# Side-chain swaps in a minibinder against very short patch repair endonuclease

Target sequence: MSGESLRSNGAAGRSRATTHRIMSAVRDRDSIAELAIRRRLWANGFRYRLRAKVIGKPDLIFRRQRIAVFVDGDLWHGNSWRVRGLPSFEAQFPTNTAWWVAKIRRTMERDAAVNQALSEQEWTVLRFWESDVLAEPDRVAHAIANAVKPDRPYAPLPLSQLERKRRGSVGARAAR

Starting binder sequence: MRRPLTAAEREALRRAFERLDREIRELPSEDGPRPTIFVVRLSDDPDPARRRIRYAYRLGGERRSLEATVDLRRAR

The two are predicted to dock like this:
Amino acid sequence: MSGESLRSNGAAGRSRATTHRIMSAVRDRDSIAELAIRRRLWANGFRYRLRAKVIGKPDLIFRRQRIAVFVDGDLWHGNSWRVRGLPSFEAQFPTNTAWWVAKIRRTMERDAAVNQALSEQEWTVLRFWESDVLAEPDRVAHAIANAVKPDRPYAPLPLSQLERKRRGSVGARAAR
Amino acid sequence: MRRPLTAAEREALRRAFERLDREIRELPSEDGPRPTIFVVRLSDDPDPARRRIRYAYRLGGERRSLEATVDLRRAR
């Protein structure tokens, strides 16, 4: 008895397994990018909070200063086509294009709603592309540090092994 | 926050936030610089019936911003 029912056709179209892999890869990259920022902020004496009960679930916050920081995955927040050098937003999705476009645009609308809600509560919202964090983590961490306490010195950190590996393999436009 | 905004006032702000957010994310790119690092703030206007939305960002190393002023009186 086969439950061959149906993964049926392997025909064209993006499969659910393919979709799952794309989503998983984005999460892995975001995690490394978030750690890169956190490591540098912590080393420089900045004490952020994680998992705060704040609108939009910021990746980290500074509660006293009302600063909320988001590291946006390039795919889900609409920047992957630029990172990949594609001619348009739609070119990212050769199949199921309309479905993907609608899903990604809904995420961008949600981002704007989060920006509004936080701003109405007098938060300053900082957003960074994951790809930019991976390419230049000290520049991003320094920008956050300046927003929190502009007169505090900032010292860069060397790239970790994981950061080097991810930077070298992910199309950070690299260094060269 | 001074006074709570009405639902209509929040909707007027929502439309402006969505427009600015879309505009920044759809800026042209020719394999070159793209908007990076942006700061979103809502601030008061000298006219208390207005609000200013500012998206500050970086493009090609340059600091730029997009702004909108929303007149809350028109939101009713």

The target is very short patch repair endonuclease, a bacterial DNA repair enzyme. The first helix of the 76-residue binder lies along the target helix spanning R105 to E120. The loop that follows passes target R82, W129 and D132, and the binder's first strand pairs with the target backbone at V125 and R127. All structures and binding effects described here are computed, and none is measured.

## 1. R34→Y

With R34→Y, the design is predicted to be a better binder than the starting one. In the binder's loop, arginine touches target R82 and V83, hydrogen-bonds to S131 and forms a salt bridge with D132. Tyrosine keeps target R82 and V83, adds N79 and W129, and hydrogen-bonds to D132. A broad ring with a polar tip appears to suit this partly aromatic patch, and the mutant becomes the current lead.

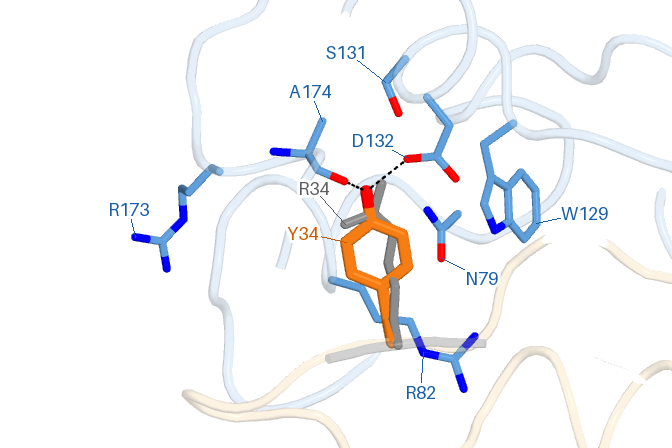
R34→Y, with the old side chain gray, the new one orange, and target residues including N79, R82, W129 and D132 blue. The close-ups each come from a single predicted structure, whose polar contacts are dashed; the discussion ignores those that don't recur across predictions.

## 2. E18→L, D21→A, Y34→R, I37→G

The predicted verdict on E18→L, D21→A, Y34→R and I37→G is much worsened binding. The mutant cannot be placed reliably. It removes helix side chains that meet target E109, A112 and N115, the new tyrosine, and the isoleucine against target F128, so no single loss can be blamed.

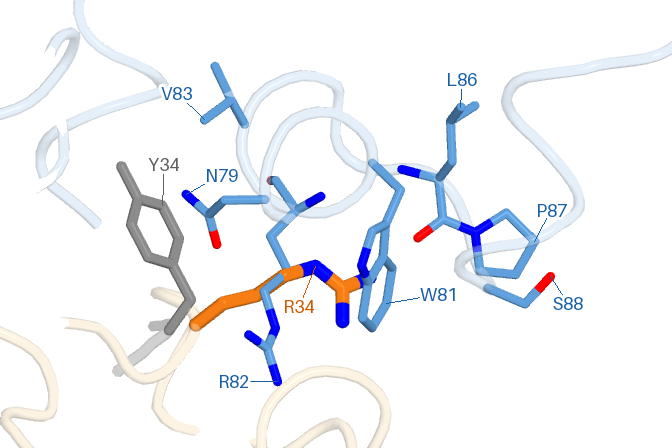
Y34→R, with the mutant laid onto the earlier design's pose near target N79, W81, R82 and V83.

## 3. S29→M

S29→M leaves a binder predicted to be weaker than the current lead. Serine and methionine both rest against target R82 from the loop, so the contacts do not explain the decline.

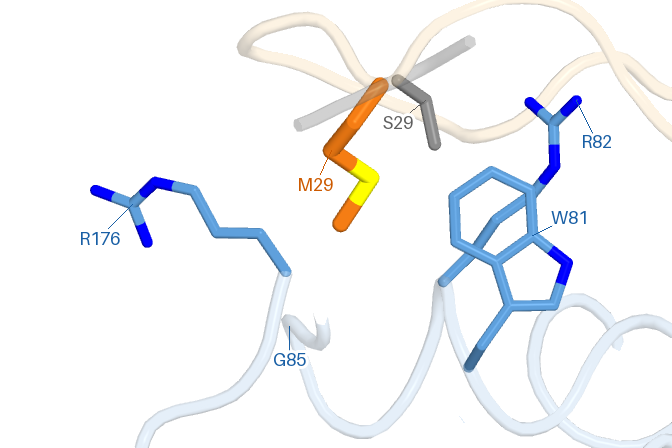
S29→M beside target W81, R82, G85 and R176.

## 4. L27→A, I37→H, F38→R, L42→D

Together, L27→A, I37→H, F38→R and L42→D are expected to weaken the complex greatly, and no dependable arrangement emerges. In the current lead, L27 bonds to target R82 through the backbone, while the other three lie against target F128, R127/W129 and S119/E120 respectively. Arginine near target R127 and aspartate near target E120 may introduce charge repulsion, though neither is tested alone.

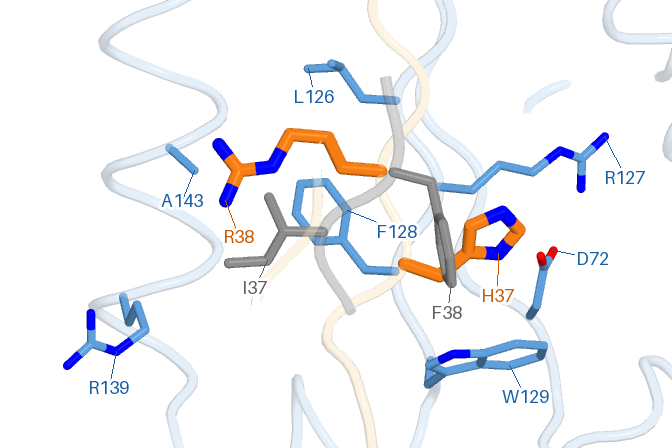
F38→R and I37→H near target R127, F128, W129 and R139.

## 5. R2→M, R10→V, E18→D, R41→K

The computed effect of R2→M, R10→V, E18→D and R41→K on binding is strongly unfavorable, leaving the binder's position uncertain. Binder R2, E18 and R41 previously meet target E122, E109 and, faintly, S119/T124. Valine cannot reproduce the salt bridge from helix residue R10 to target E120, one plausible cost among several.

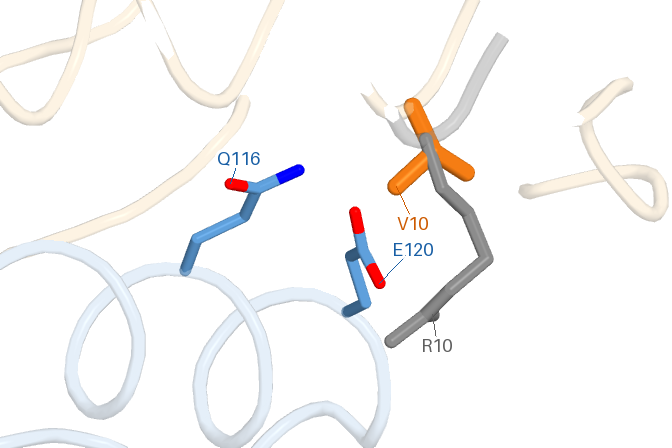
R10→V beside target Q116 and E120.

## 6. F17→A, L27→M, L42→F, Y55→W

With F17→A, L27→M, L42→F and Y55→W, the mutant is modelled as a far poorer binder than the current lead. Its new contacts are unresolved. The swaps remove a ring from target N115, Q116 and S119, delete the tyrosine that hydrogen-bonds to N115, add bulk near E120 and alter the loop beside R82.

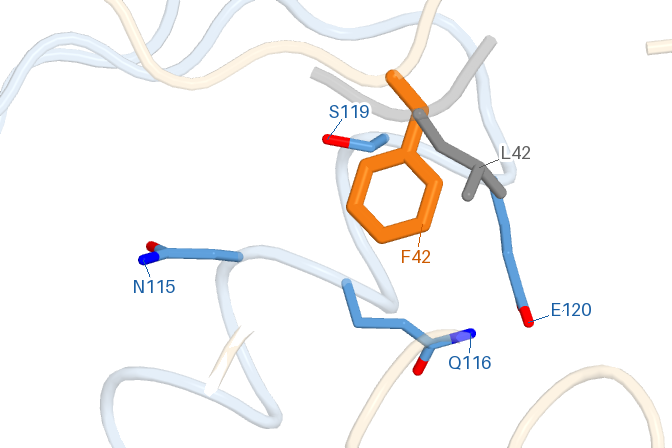
L42→F near target N115, Q116, S119 and E120.

## 7. Y34→E

For Y34→E, the modelled verdict is sharply worsened binding. Glutamate holds no persistent contact where tyrosine reaches target N79, R82, V83, W129 and D132, and binder L5 also loses target E120. This single swap supports the inference that the ring helps seat the loop.

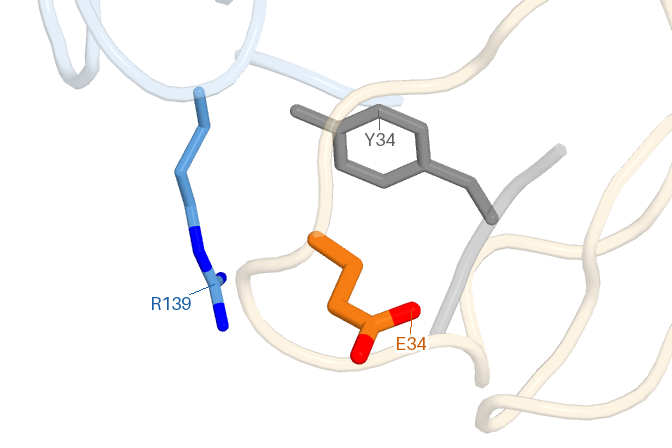
Y34→E, with the old binder laid onto the new pose and target R139 drawn.

## 8. E26→H, S29→N, Y34→L, L42→N

E26→H, S29→N, Y34→L and L42→N leave a much weaker predicted binder, with no trustworthy placement. The acid paired with target R105 disappears, as does the tyrosine bonded to target D132, while the side chains facing target R82 and S119/E120 become amides. Their contributions cannot be separated.

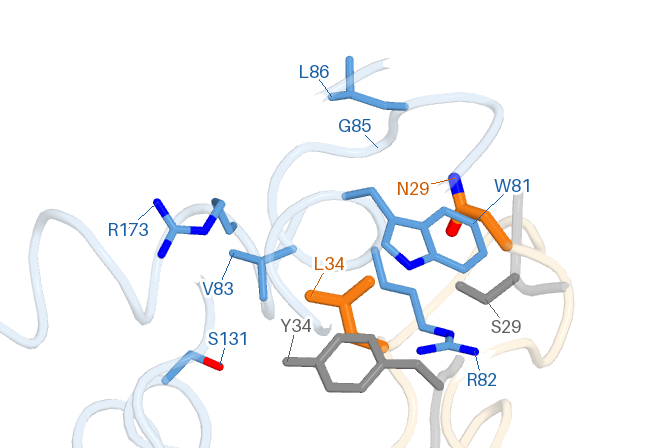
Y34→L and S29→N near target W81, R82, V83 and S131.

## 9. R25→M

R25→M is expected to weaken the complex severely. From the binder's helix, arginine forms salt bridges with target D72 and D111, hydrogen-bonds to the H77 backbone and lies against M108 and W129. Methionine offers a long nonpolar chain but yields no reliable complex, suggesting that arginine's charged, hydrogen-bonding tip acts as an anchor.

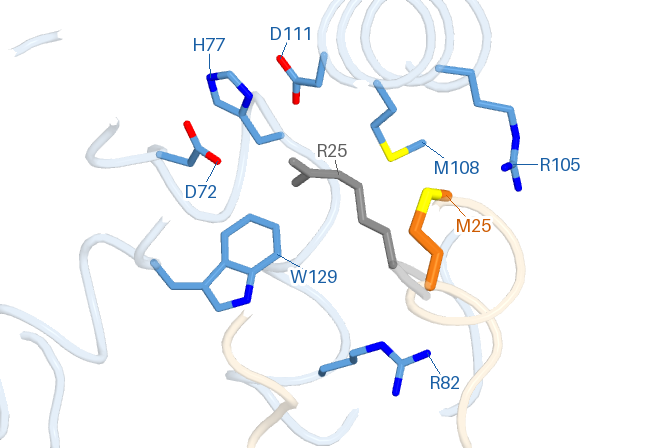
R25→M among target D72, H77, M108, D111 and W129.

## 10. F17→N, E18→A, Y34→I, P35→V

The predicted effect of F17→N, E18→A, Y34→I and P35→V is highly unfavorable, and the binding geometry is undetermined. Two interface rings go at once, along with a glutamate near target E109. Replacing the proline, whose backbone bonds to target W129, may also loosen the loop.

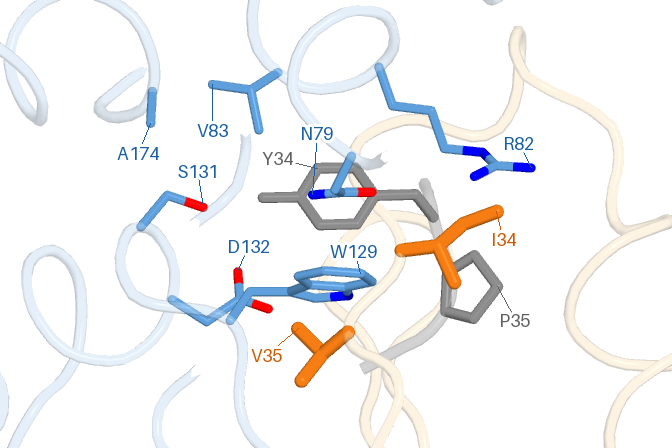
Y34→I and P35→V near target N79, R82, W129 and D132.

## 11. F38→I

With F38→I, the mutant is predicted to be a better binder than the current lead. This strand position keeps its backbone pairing with target R127 but gives up the ring's contacts with R127 and W129. Meanwhile, binder I37 gains target R139 and A143. A smaller, β-branched residue may favor the strand conformation and let its neighbor settle closer. The swap is carried forward.

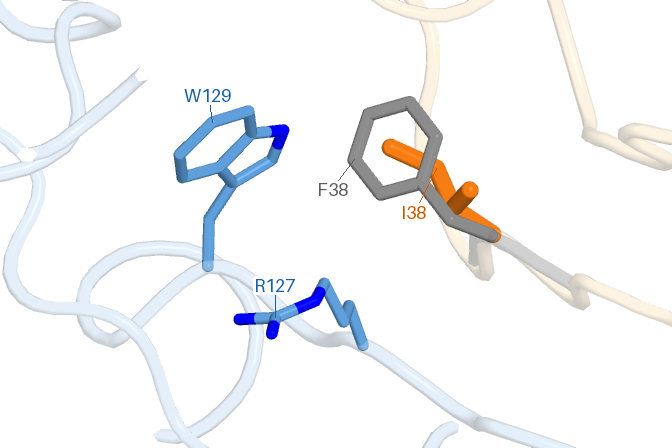
F38→I beside target R127 and W129.

## 12. L27→A, D31→N, I37→D, L42→M

The computed verdict on L27→A, D31→N, I37→D and L42→M is improved binding. Binder D37 stays against target F128 and forms a salt bridge with R139, despite the like charge of D132 nearby. Binder A27 makes a backbone hydrogen bond to target R82, N31 grazes target G85 and R176, and M42 retains target S119 and E120.

Elsewhere, binder E26 pairs with target R105, and binder T36 hydrogen-bonds to target D132. The added polar contacts may explain the gain, but no swap is isolated. All four enter the current lead.

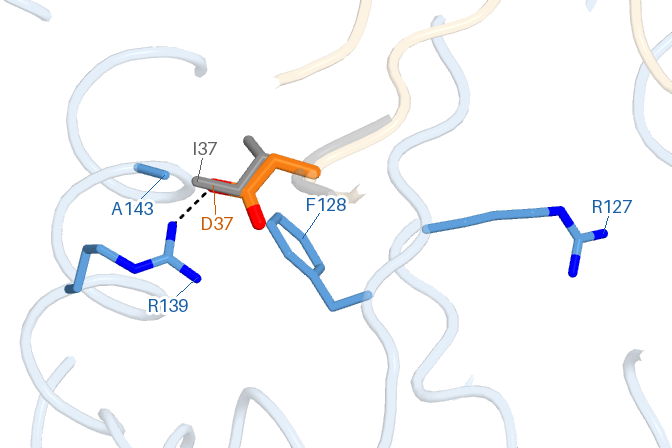
I37→D near target R127, F128, R139 and A143.

## 13. A27→L, N31→D, I38→F, M42→L

The reversions A27→L, N31→D, I38→F and M42→L leave a binder modelled as weaker. F38 regains target R127 and W129, yet binder L5, R10 and residue 42 all lose contact with target E120. Binder D37 remains, so it does not by itself sustain the current lead's standing.

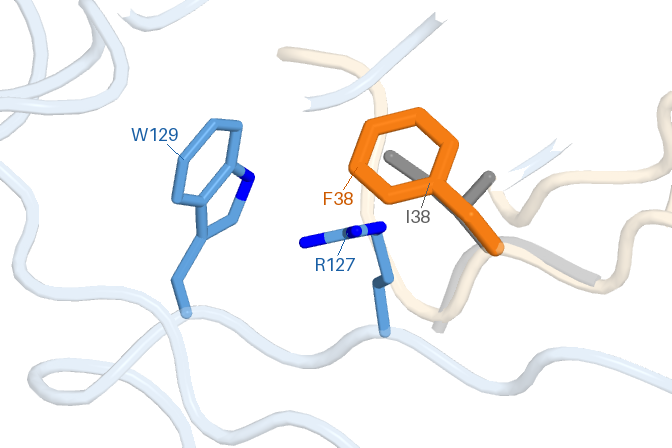
I38→F beside target R127 and W129.

## 14. N31→Y

N31→Y is expected to leave the complex about as stable as before. Like asparagine, tyrosine only brushes target G85, although binder E30 now meets target P87. This loop position appears peripheral, and N31 is kept.

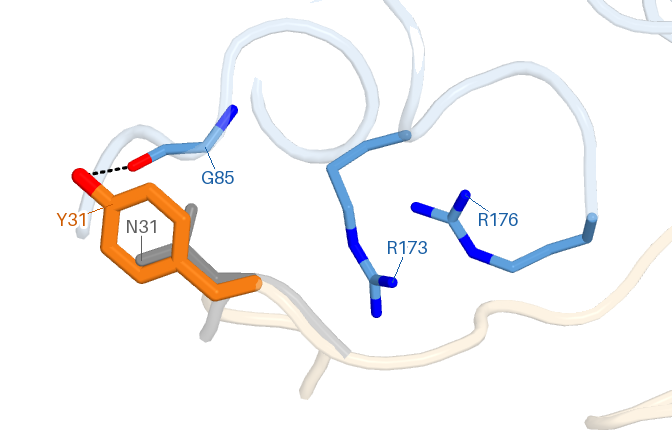
N31→Y near target G85, R173 and R176.

## 15. L5→V

The predicted effect of L5→V on binding is essentially null. The shorter side chain, near the binder's N-terminus, scarcely reaches target E120, and binder R10 also loses its packing there. That packing seems to matter little, and L5 stays.

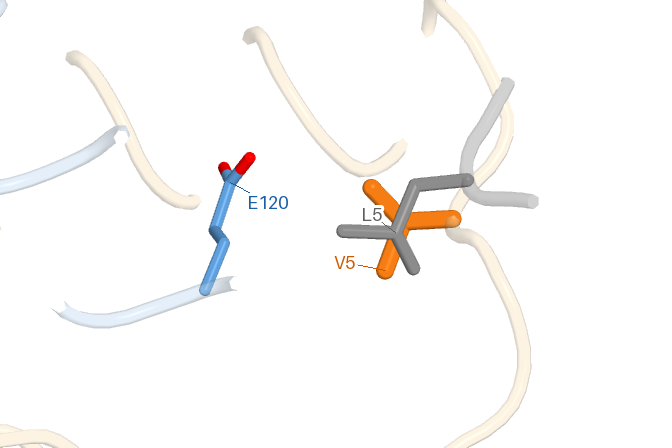
L5→V beside target E120.

## 16. V39→F

With V39→F, the mutant is expected to be on par with the current lead. The strand residue keeps target L126 and adds F128. There appears to be room for a ring but no clear reward, so V39 is retained.

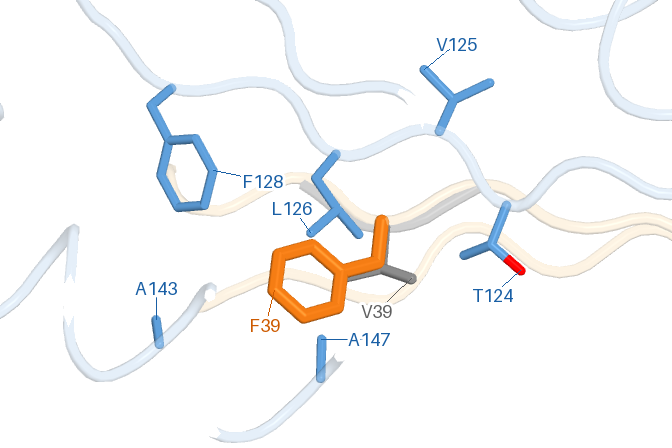
V39→F near target L126, F128, A143 and A147.

## 17. F17→P

For F17→P, the predicted verdict is greatly worsened binding. Phenylalanine spreads across target N115, Q116 and S119, whereas proline reaches only Q116. Proline also lacks the amide hydrogen used in helical bonding, so lost surface and a distorted helix may both contribute.

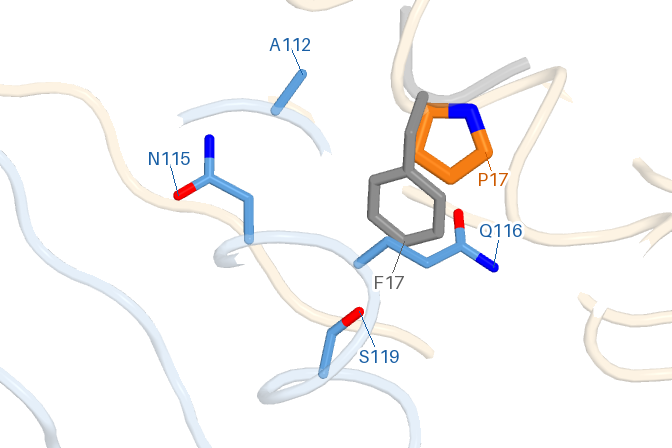
F17→P near target A112, N115, Q116 and S119.

## 18. F17→S, E26→P, Y34→E, M42→R

F17→S, E26→P, Y34→E and M42→R leave a weaker predicted binder. S17 hydrogen-bonds to the backbone of target A112, while E34 and R42 form salt bridges with target R82 and E120 respectively. These apparently fail to offset the loss of two rings and of the bridges from binder E26 to target R105 and binder R10 to target E120. Still, the decline is milder than with Y34→E alone, a sign that context matters.

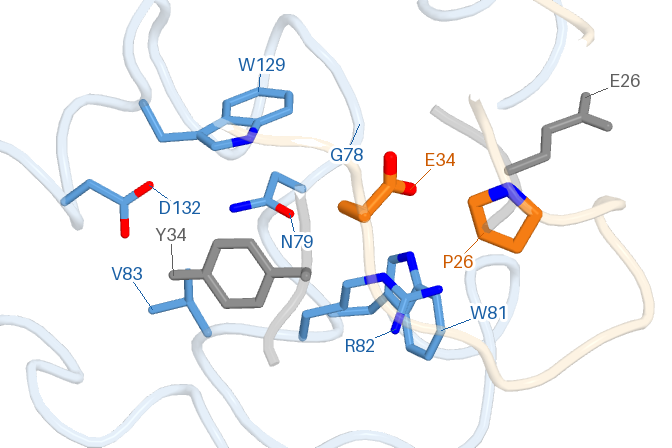
Y34→E and E26→P near target N79, R82, W129 and D132.

## The final design and what the target favors

Mutant 12 is the best overall: MRRPLTAAEREALRRAFERLDREIREAPSENGPYPTDIVVRMSDDPDPARRRIRYAYRLGGERRSLEATVDLRRAR

It carries L27→A, D31→N, R34→Y, I37→D, F38→I and L42→M. Its interface is confidently modelled, and it is predicted to bind far better than the starting design.

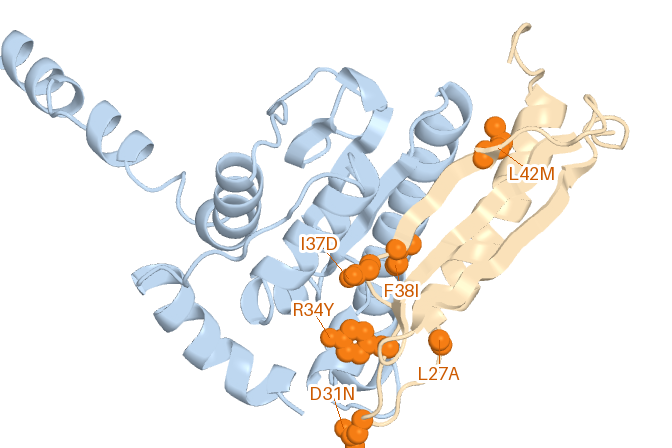
The final complex, with the target pale blue, the binder pale orange and side chains that differ from the start as orange spheres.

The predictions favor arginine at binder position 25, facing target D111, and two aromatic residues: F17 against the target helix and Y34 in the patch around target R82 and W129. Along the strand, they favor backbone pairing from binder positions 38 and 40, with isoleucine over phenylalanine at 38. Aspartate at 37, opposite target R139, is supported only as a group with binder A27, N31 and M42.

Binder positions 5, 31 and 39 tolerate the single swaps tried, without predicted gain. The predictions argue against removing the charge at 25, giving up either ring, or placing methionine at 29. Extra contacts alone are a poor guide, since a ring at 38 or 39 touches more of the target without improving modelled binding.